Residue replacements in a nanobody directed at a Chitinimonas YybH family protein

The nanobody covered a surface of the target, a YybH family protein from Chitinimonas, made up of a helical segment, neighbouring strands and nearby loops. Aromatic side chains lay among acidic and basic ones across this site. All structures and outcomes were computed rather than measured, so experiments might show different effects on binding.

Target sequence: MNRLKLTLALMALLPTPALAETTPAQALSTFLDGISKADRTTVSRVLAADVQIYESGYVERSRDEYLSHHFAADAQFAKSVKTSVLKRNEMRAGDTAIIWSETLTEGTYKGKPVKLFGTETVVLKQAGAEWQIIHLHWSSRKPG

Starting nanobody: EVQLVESGGGLVQAGGSLRLSCVASGITFFEGWYAWYRQPPGNERDWVATIKGLFDGDADSVKGRFTVSRDNAKNTLYLQMNSLEPEDTATYYCWDFGRKIWGQGTLVTVSS

Backbone model:
Amino acid sequence: MNRLKLTLALMALLPTPALAETTPAQALSTFLDGISKADRTTVSRVLAADVQIYESGYVERSRDEYLSHHFAADAQFAKSVKTSVLKRNEMRAGDTAIIWSETLTEGTYKGKPVKLFGTETVVLKQAGAEWQIIHLHWSSRKPG
Amino acid sequence: EVQLVESGGGLVQAGGSLRLSCVASGITFFEGWYAWYRQPPGNERDWVATIKGLFDGDADSVKGRFTVSRDNAKNTLYLQMNSLEPEDTATYYCWDFGRKIWGQGTLVTVSS
Repeated sequence: MNRLKLTLALMALLPTPALAETTPAQALSTFLDGISKADRTTVSRVLAADVQIYESGYVERSRDEYLSHHFAADAQFAKSVKTSVLKRNEMRAGDTAIIWSETLTEGTYKGKPVKLFGTETVVLKQAGAEWQIIHLHWSSRKPG
Repeated sequence: EVQLVESGGGLVQAGGSLRLSCVASGITFFEGWYAWYRQPPGNERDWVATIKGLFDGDADSVKGRFTVSRDNAKNTLYLQMNSLEPEDTATYYCWDFGRKIWGQGTLVTVSS
């Protein structure tokens, strides 16, 4: 009797498996919005510690590396431009998701017009109740 | 070994101008991504400006006063600093995104 009650109490105390309270798309939106607002804390929370970030052949191999060398320039540029998603797709397999997007970035920077077509591939992994970015690949080109 | 060497620092009066140089030895220097950072006395290294082929960026604290450029013929990255203020006093470093190396820095002192 006491062993059965203890077993049931222990099973009731075990945490249920965490369901993600956000989606991969929401995590990506939080990351991009964090950049546009220069919100280092939010960006740091969404990036995995060992995230791999590729852009036009350049590589950061950790969250700290991106935040130390790349983030400030991204945040400043984002103040001057707006990015529209032209096309976006998502594939999800268990605790892993891939979102790939084609974008248009427009604005004025240092008195000159900016127009860029971009590609963005993001791999996310579920971490408890949230999703974190484990890989991100950016590329862009001028029209033409 | 590839090395980055900054030069052109020195003492300058507030309101003055200075041009910093960053030279790399033995490489194709100037189709890549580079940045200038600065470290004020007793503080952490702060981003100043970045040059990327499609566009350049600069920090709000230096916006409109500093210009990053490159001269491929001289294998040199420049930071033109105008309207200098005492708050611009720092050691200035160039950063190579591709090789992930810093230069040794050049000291800029702006007197009031």

Residues were numbered sequentially along each chain, without an antibody numbering scheme. At the start, the binder's CDR1 loop met target Tyr58, CDR2 reached target Phe77 and Tyr109, and CDR3 lay against target Tyr58, Glu65 and His69. Binder framework residues covered the helical segment.

Mutant 1. Binder replacements Lys52 to Leu and Phe97 to Trp made the modelled interaction much weaker than in the starting design, which remained the running best. Position 52, in CDR2, exchanged a salt bridge with target Glu55 for packing against target His70 and Ala73. In CDR3, Trp97 still met target Tyr58 and His69, but the nanobody shifted and its Trp47 left target Ala73 and Gln76. Either the larger ring or the leucine may have disturbed the fit.

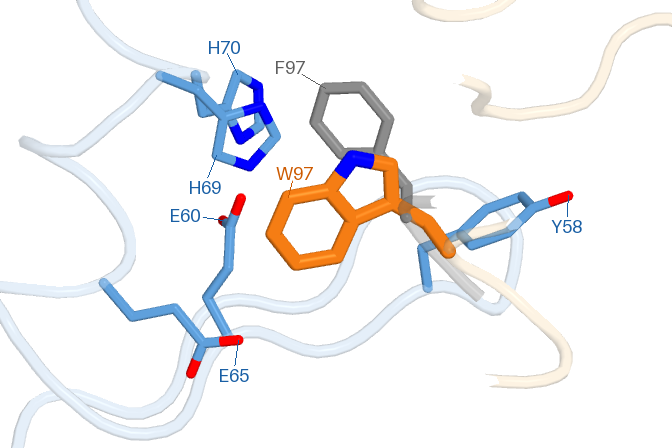
Binder Phe97 to Trp, with the old side chain gray, the new one orange, and target Tyr58, Glu60, Glu65, His69 and His70 blue. These views use one predicted model apiece and draw its polar contacts as dashes; the text goes by what most predictions agree on, which may be fewer bonds.

Mutant 2. With binder Trp33 changed to Lys and Gly57 to Ile, computed binding went up, and this became the running best. In CDR1, Lys33 kept the packing and backbone hydrogen bond with target Tyr58 but gave up packing against target Glu55 and Ser56. In CDR2, glycine had only grazed target Tyr109, whereas isoleucine lay against target Gln76, Phe77 and Tyr109. This added nonpolar contact plausibly outweighed losses elsewhere, including the salt bridge of binder Lys52, although neither replacement was tested alone.

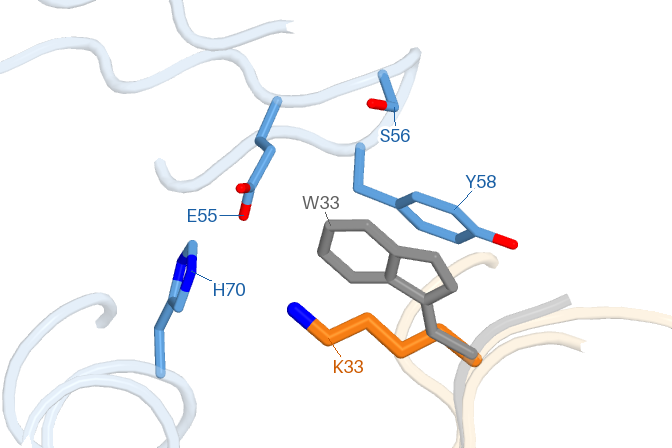
Binder Trp33 to Lys beside target Glu55, Ser56, Tyr58 and His70.

Mutant 3. The combination of binder Gly32 to Leu, Asp58 to Lys and Gly98 to Pro was strongly disfavored by the calculation and was dropped. Binder Asp58 had formed a salt bridge with target Lys110. Lysine put a like charge there and lost a backbone hydrogen bond to target Tyr109. Repulsion was a likely cause, but replacing two flexible glycines may also have strained the loops, even though Pro98 gained packing against target Tyr58.

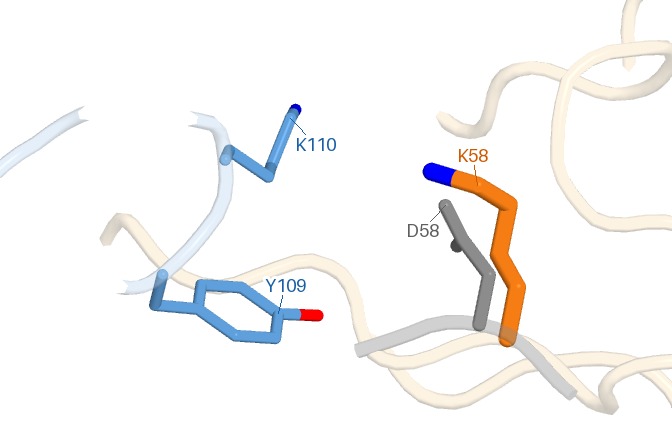
Binder Asp58 to Lys with target Tyr109 and Lys110.

Mutant 4. Changing binder Phe30 to Lys, Lys33 to Met and Arg99 to His left computed binding about the same, and the running best stood. Positions 30 and 99 made no lasting target contact before or after. Met33 preserved the interactions with target Tyr58 and added packing against target His70, while binder Lys52 regained its salt bridge with target Glu55. In this background, position 33 apparently did not need a charge.

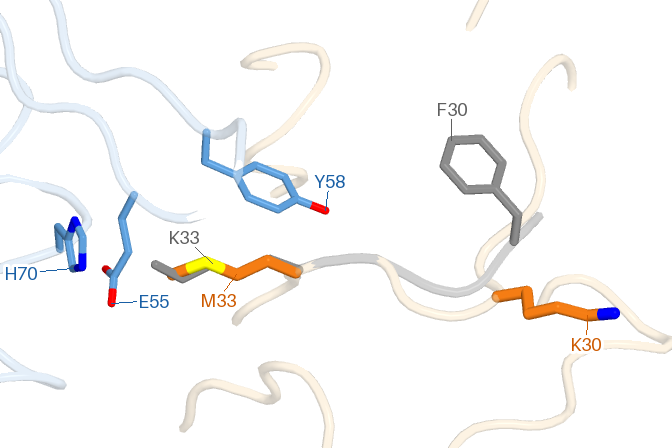
Binder Lys33 to Met and Phe30 to Lys, with target Glu55, Tyr58 and His70.

Mutant 5. A nanobody carrying Gly32 to Leu and Phe97 to Leu was expected to be a much weaker binder and was not kept. Binder Phe97 had rested against both target Tyr58 and His69, whereas leucine reached only the tyrosine. Binder Tyr37 also lost its hydrogen bond to the backbone of target His69. Leu32, like glycine, merely brushed target Tyr58. Loss of the aromatic ring was a plausible cause, though a cost at position 32 could not be excluded.

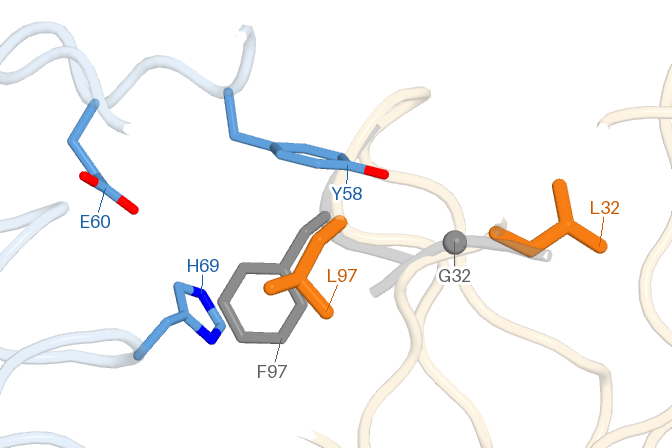
Binder Phe97 to Leu and Gly32 to Leu, with target Tyr58, Glu60 and His69.

Mutant 6. Binder replacements Phe29 to Val, Tyr34 to Phe and Lys52 to Thr strengthened the modelled interaction, and all three entered the running best. None of the new residues touched the target consistently, and the outgoing Lys52 had only skimmed target Glu55 and Ser56. However, binder Lys33 gained a salt bridge with target Glu55, and binder Leu54 gained packing against target Lys142. The benefit appeared indirect, perhaps because removing one lysine left the glutamate free to pair with the other.

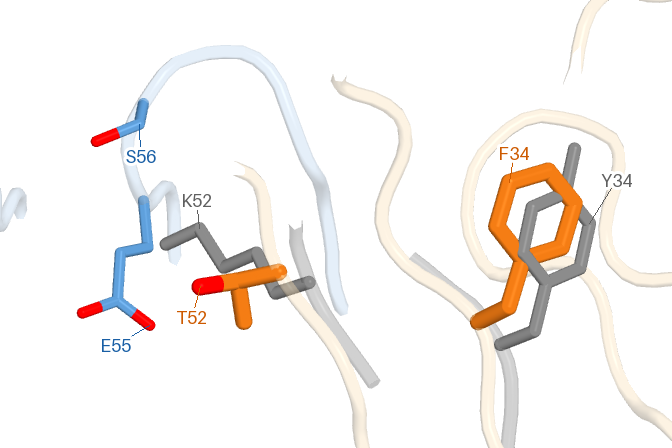
Binder Lys52 to Thr and Tyr34 to Phe, with target Glu55 and Ser56.

Mutant 7. With binder Val29 changed to Ile and Ile57 to Val, the design was about level by the score, so the running best was retained. Position 29 stayed out of contact. Valine met the same target residues as isoleucine (Ala73, Gln76, Phe77 and Tyr109), suggesting that either branched nonpolar side chain suited this patch.

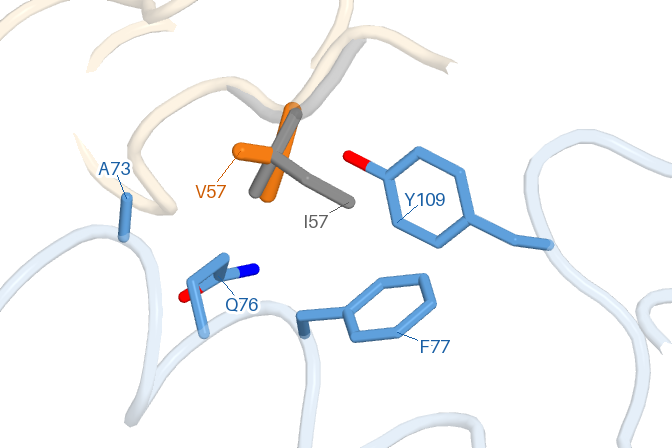
Binder Ile57 to Val among target Ala73, Gln76, Phe77 and Tyr109.

Mutant 8. After binder Asp58 was changed to Glu, Phe97 to Leu and Gly98 to Asn, computed binding went down sharply, and the mutant was set aside. Glu58 kept the salt bridge with target Lys110, and Asn98 gained packing against target Tyr58. Leu97 lost that tyrosine and scarcely reached target His69. As in mutant 5, the result pointed toward a need for the ring at position 97 without isolating it.

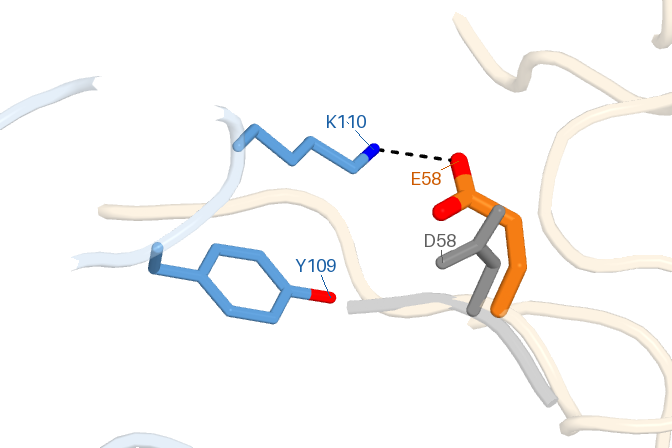
Binder Asp58 to Glu beside target Tyr109 and Lys110.

Mutant 9. The set of binder Phe55 to Tyr, Asp56 to Glu and Lys100 to Tyr was inferior by the score and was not adopted. Tyr55 still rested on target Phe77, but Glu56 lost the salt bridge with target Lys110. In CDR3, Tyr100 kept a hydrogen bond to the backbone of target Val59, while the salt bridge with target Glu65 gave way to a hydrogen bond. Reduced charge pairing probably contributed to the decline.

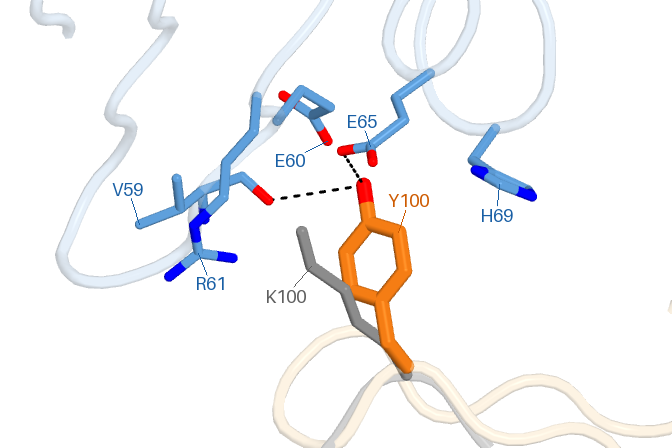
Binder Lys100 to Tyr with target Val59, Glu60, Arg61, Glu65 and His69.

Mutant 10. Binder Phe30 to Glu, Gly53 to Pro and Phe55 to Val were together favored by the calculation, giving a new running best. Glu30 made no stable contact, Pro53 lightly touched target Lys142, and Val55 maintained packing against target Phe77. Between the last two, binder Leu54 gained contact with target Leu116 and Ser140, although binder Asp56 lost its salt bridge with target Lys110. Proline and the smaller valine may have settled CDR2 into a better-fitting shape.

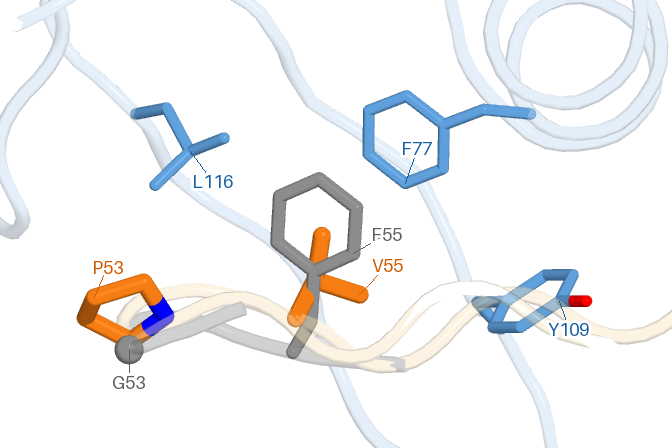
Binder Phe55 to Val and Gly53 to Pro, with target Phe77, Tyr109 and Leu116.

Mutant 11. Changing binder Lys33 to Tyr, Ile57 to Phe and Phe97 to Ser gave a design that was far inferior by the score and was discarded. The original residues had engaged target Glu55, Tyr58, His69 and the patch around Phe77. The mutant could not be placed reliably on the target, so no new contacts were available to explain the result.

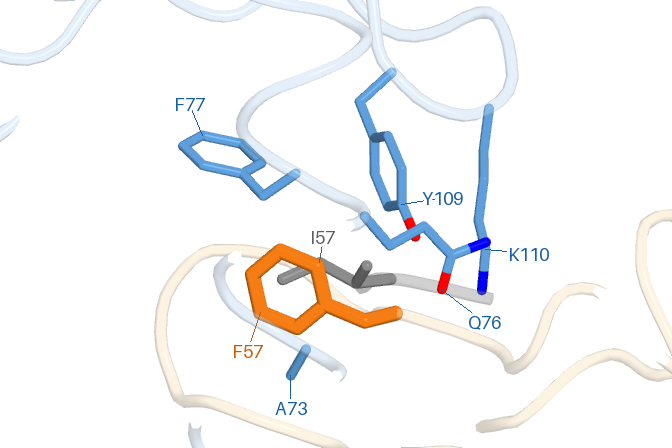
Binder Ile57 to Phe with target Ala73, Gln76, Phe77, Tyr109 and Lys110.

Mutant 12. With binder Glu31 changed to Asn, Lys33 to Met and Pro53 to Glu, the modelled interaction got weaker, and the running best was unchanged. Met33 held on to target Tyr58 but could not form the salt bridge with target Glu55. Position 31 remained marginal, and position 53 lost its light contact with target Lys142. Methionine may have cost more here than in mutant 4 because binder Lys52 was no longer available to pair with the glutamate. Removing the proline could also have mattered.

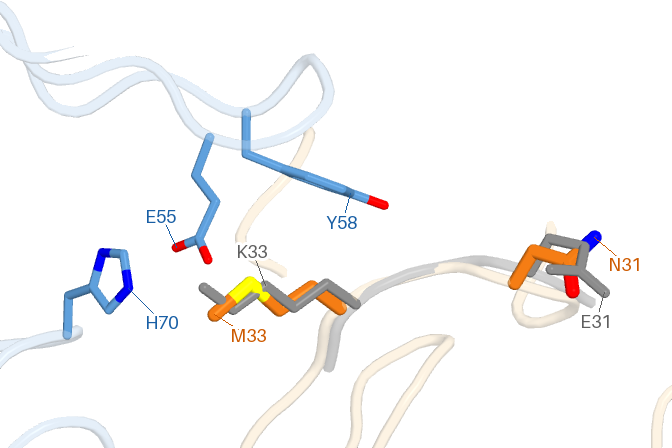
Binder Lys33 to Met and Glu31 to Asn, with target Glu55, Tyr58 and His70.

Mutant 13. Binder replacements Lys33 to Arg, Phe97 to Tyr and Lys100 to Tyr lowered computed binding greatly and were not carried forward. Arginine reproduced the contacts of Lys33. Tyr97 kept the packing of phenylalanine, and both new tyrosines formed hydrogen bonds with target His69, but position 100 lost its salt bridge with target Glu65. That loss, or crowding around the histidine, may have been responsible, though the contacts did not clearly explain so large a drop.

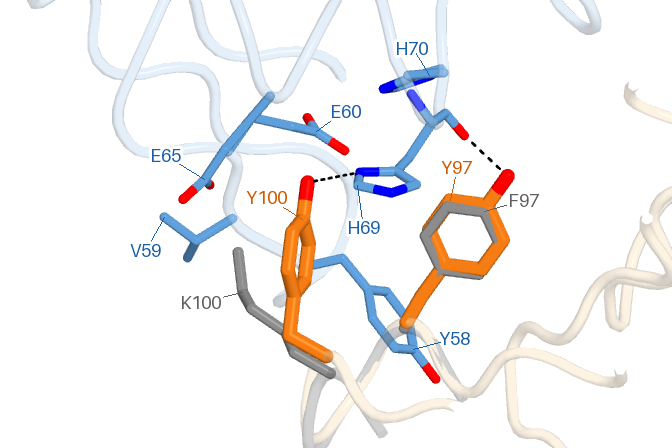
Binder Lys100 to Tyr and Phe97 to Tyr, with target Tyr58, Val59, Glu60, Glu65, His69 and His70.

Mutant 14. A design combining binder Lys33 to Phe, Asp58 to Gly and Ala59 to Thr was heavily disfavored by the calculation and was dropped. The first two replacements removed salt bridges with target Glu55 and Lys110, respectively. Thr59 gained packing against target Phe77 and Tyr109, but binder Leu54, Val55 and Ile57 each lost a contact. The new packing apparently could not offset the missing charges and rearranged CDR2 contacts.

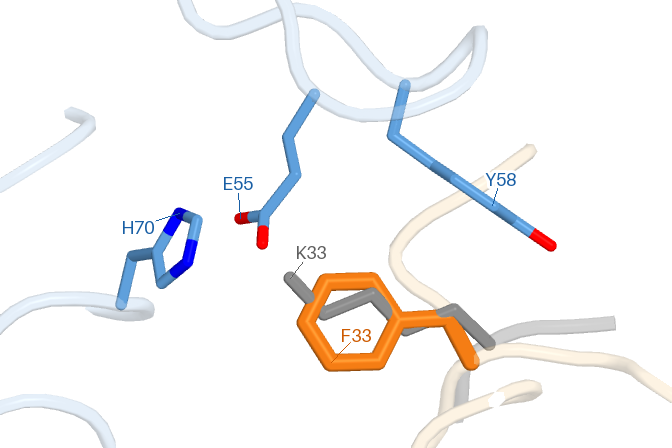
Binder Lys33 to Phe beside target Glu55, Tyr58 and His70.

Mutant 15. With Lys33 changed to His and Leu54 to Met, the nanobody was expected to be a far weaker binder, and neither replacement was kept. His33 retained the contacts with target Tyr58 but lost the salt bridge with target Glu55. Met54 still met target Lys142, but exchanged target Leu116 and Ser140 for Arg141. Both the lost charge pair and the lost leucine-to-leucine packing could have contributed.

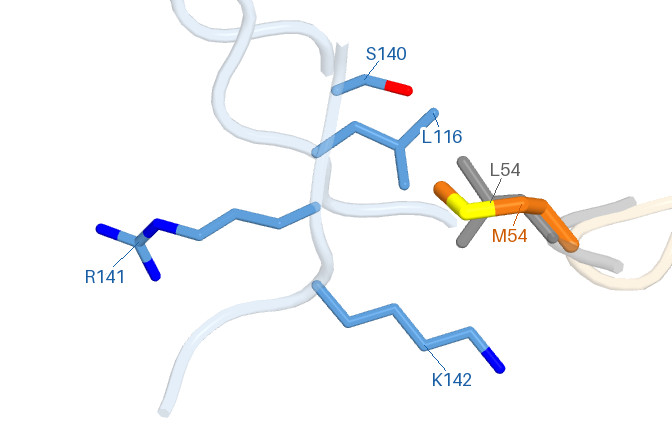
Binder Leu54 to Met with target Leu116, Ser140, Arg141 and Lys142.

Mutant 10 was the overall best, with a confidently modelled interface and much stronger predicted binding than the start. It carried the replacements of mutants 2, 6 and 10, giving binder Val29, Glu30, Lys33, Phe34, Thr52, Pro53, Val55 and Ile57.

Final nanobody: EVQLVESGGGLVQAGGSLRLSCVASGITVEEGKFAWYRQPPGNERDWVATITPLVDIDADSVKGRFTVSRDNAKNTLYLQMNSLEPEDTATYYCWDFGRKIWGQGTLVTVSS

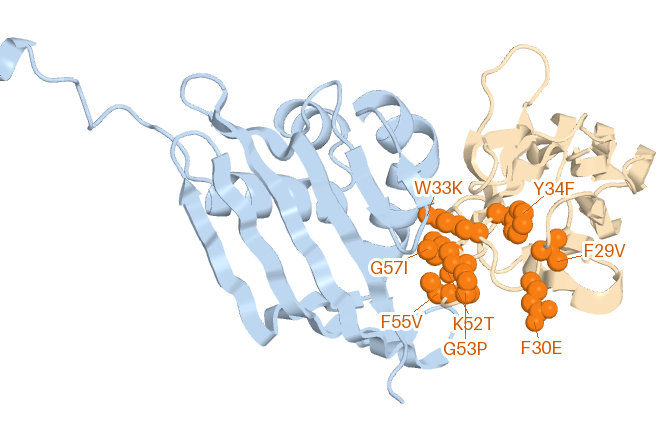
The whole final complex, with the target pale blue, the binder pale orange and side chains that differ from the start as orange spheres.

Because replacements were always made in groups, the preferences at single positions remained inferences. The predictions favored phenylalanine at binder position 97, against target Tyr58 and His69. In CDR2 they favored branched nonpolar side chains: Leu54 against target Leu116, Val55 against target Phe77, and isoleucine or valine at 57 against the target helix. Binder Tyr37, Trp47, Trp95 and Trp102 also engaged the helical segment but were never varied.

Around this packing, the predictions favored complementary charges, with binder Lys33, Asp58 and Lys100 facing target Glu55, Lys110 and Glu65, respectively, and the unvaried binder Asp60 facing target Lys79. They argued against replacing binder Phe97, even with another aromatic residue, removing or reversing the charge at binder position 58, placing tyrosine at 100, or leaving position 33 uncharged once binder Lys52 was gone.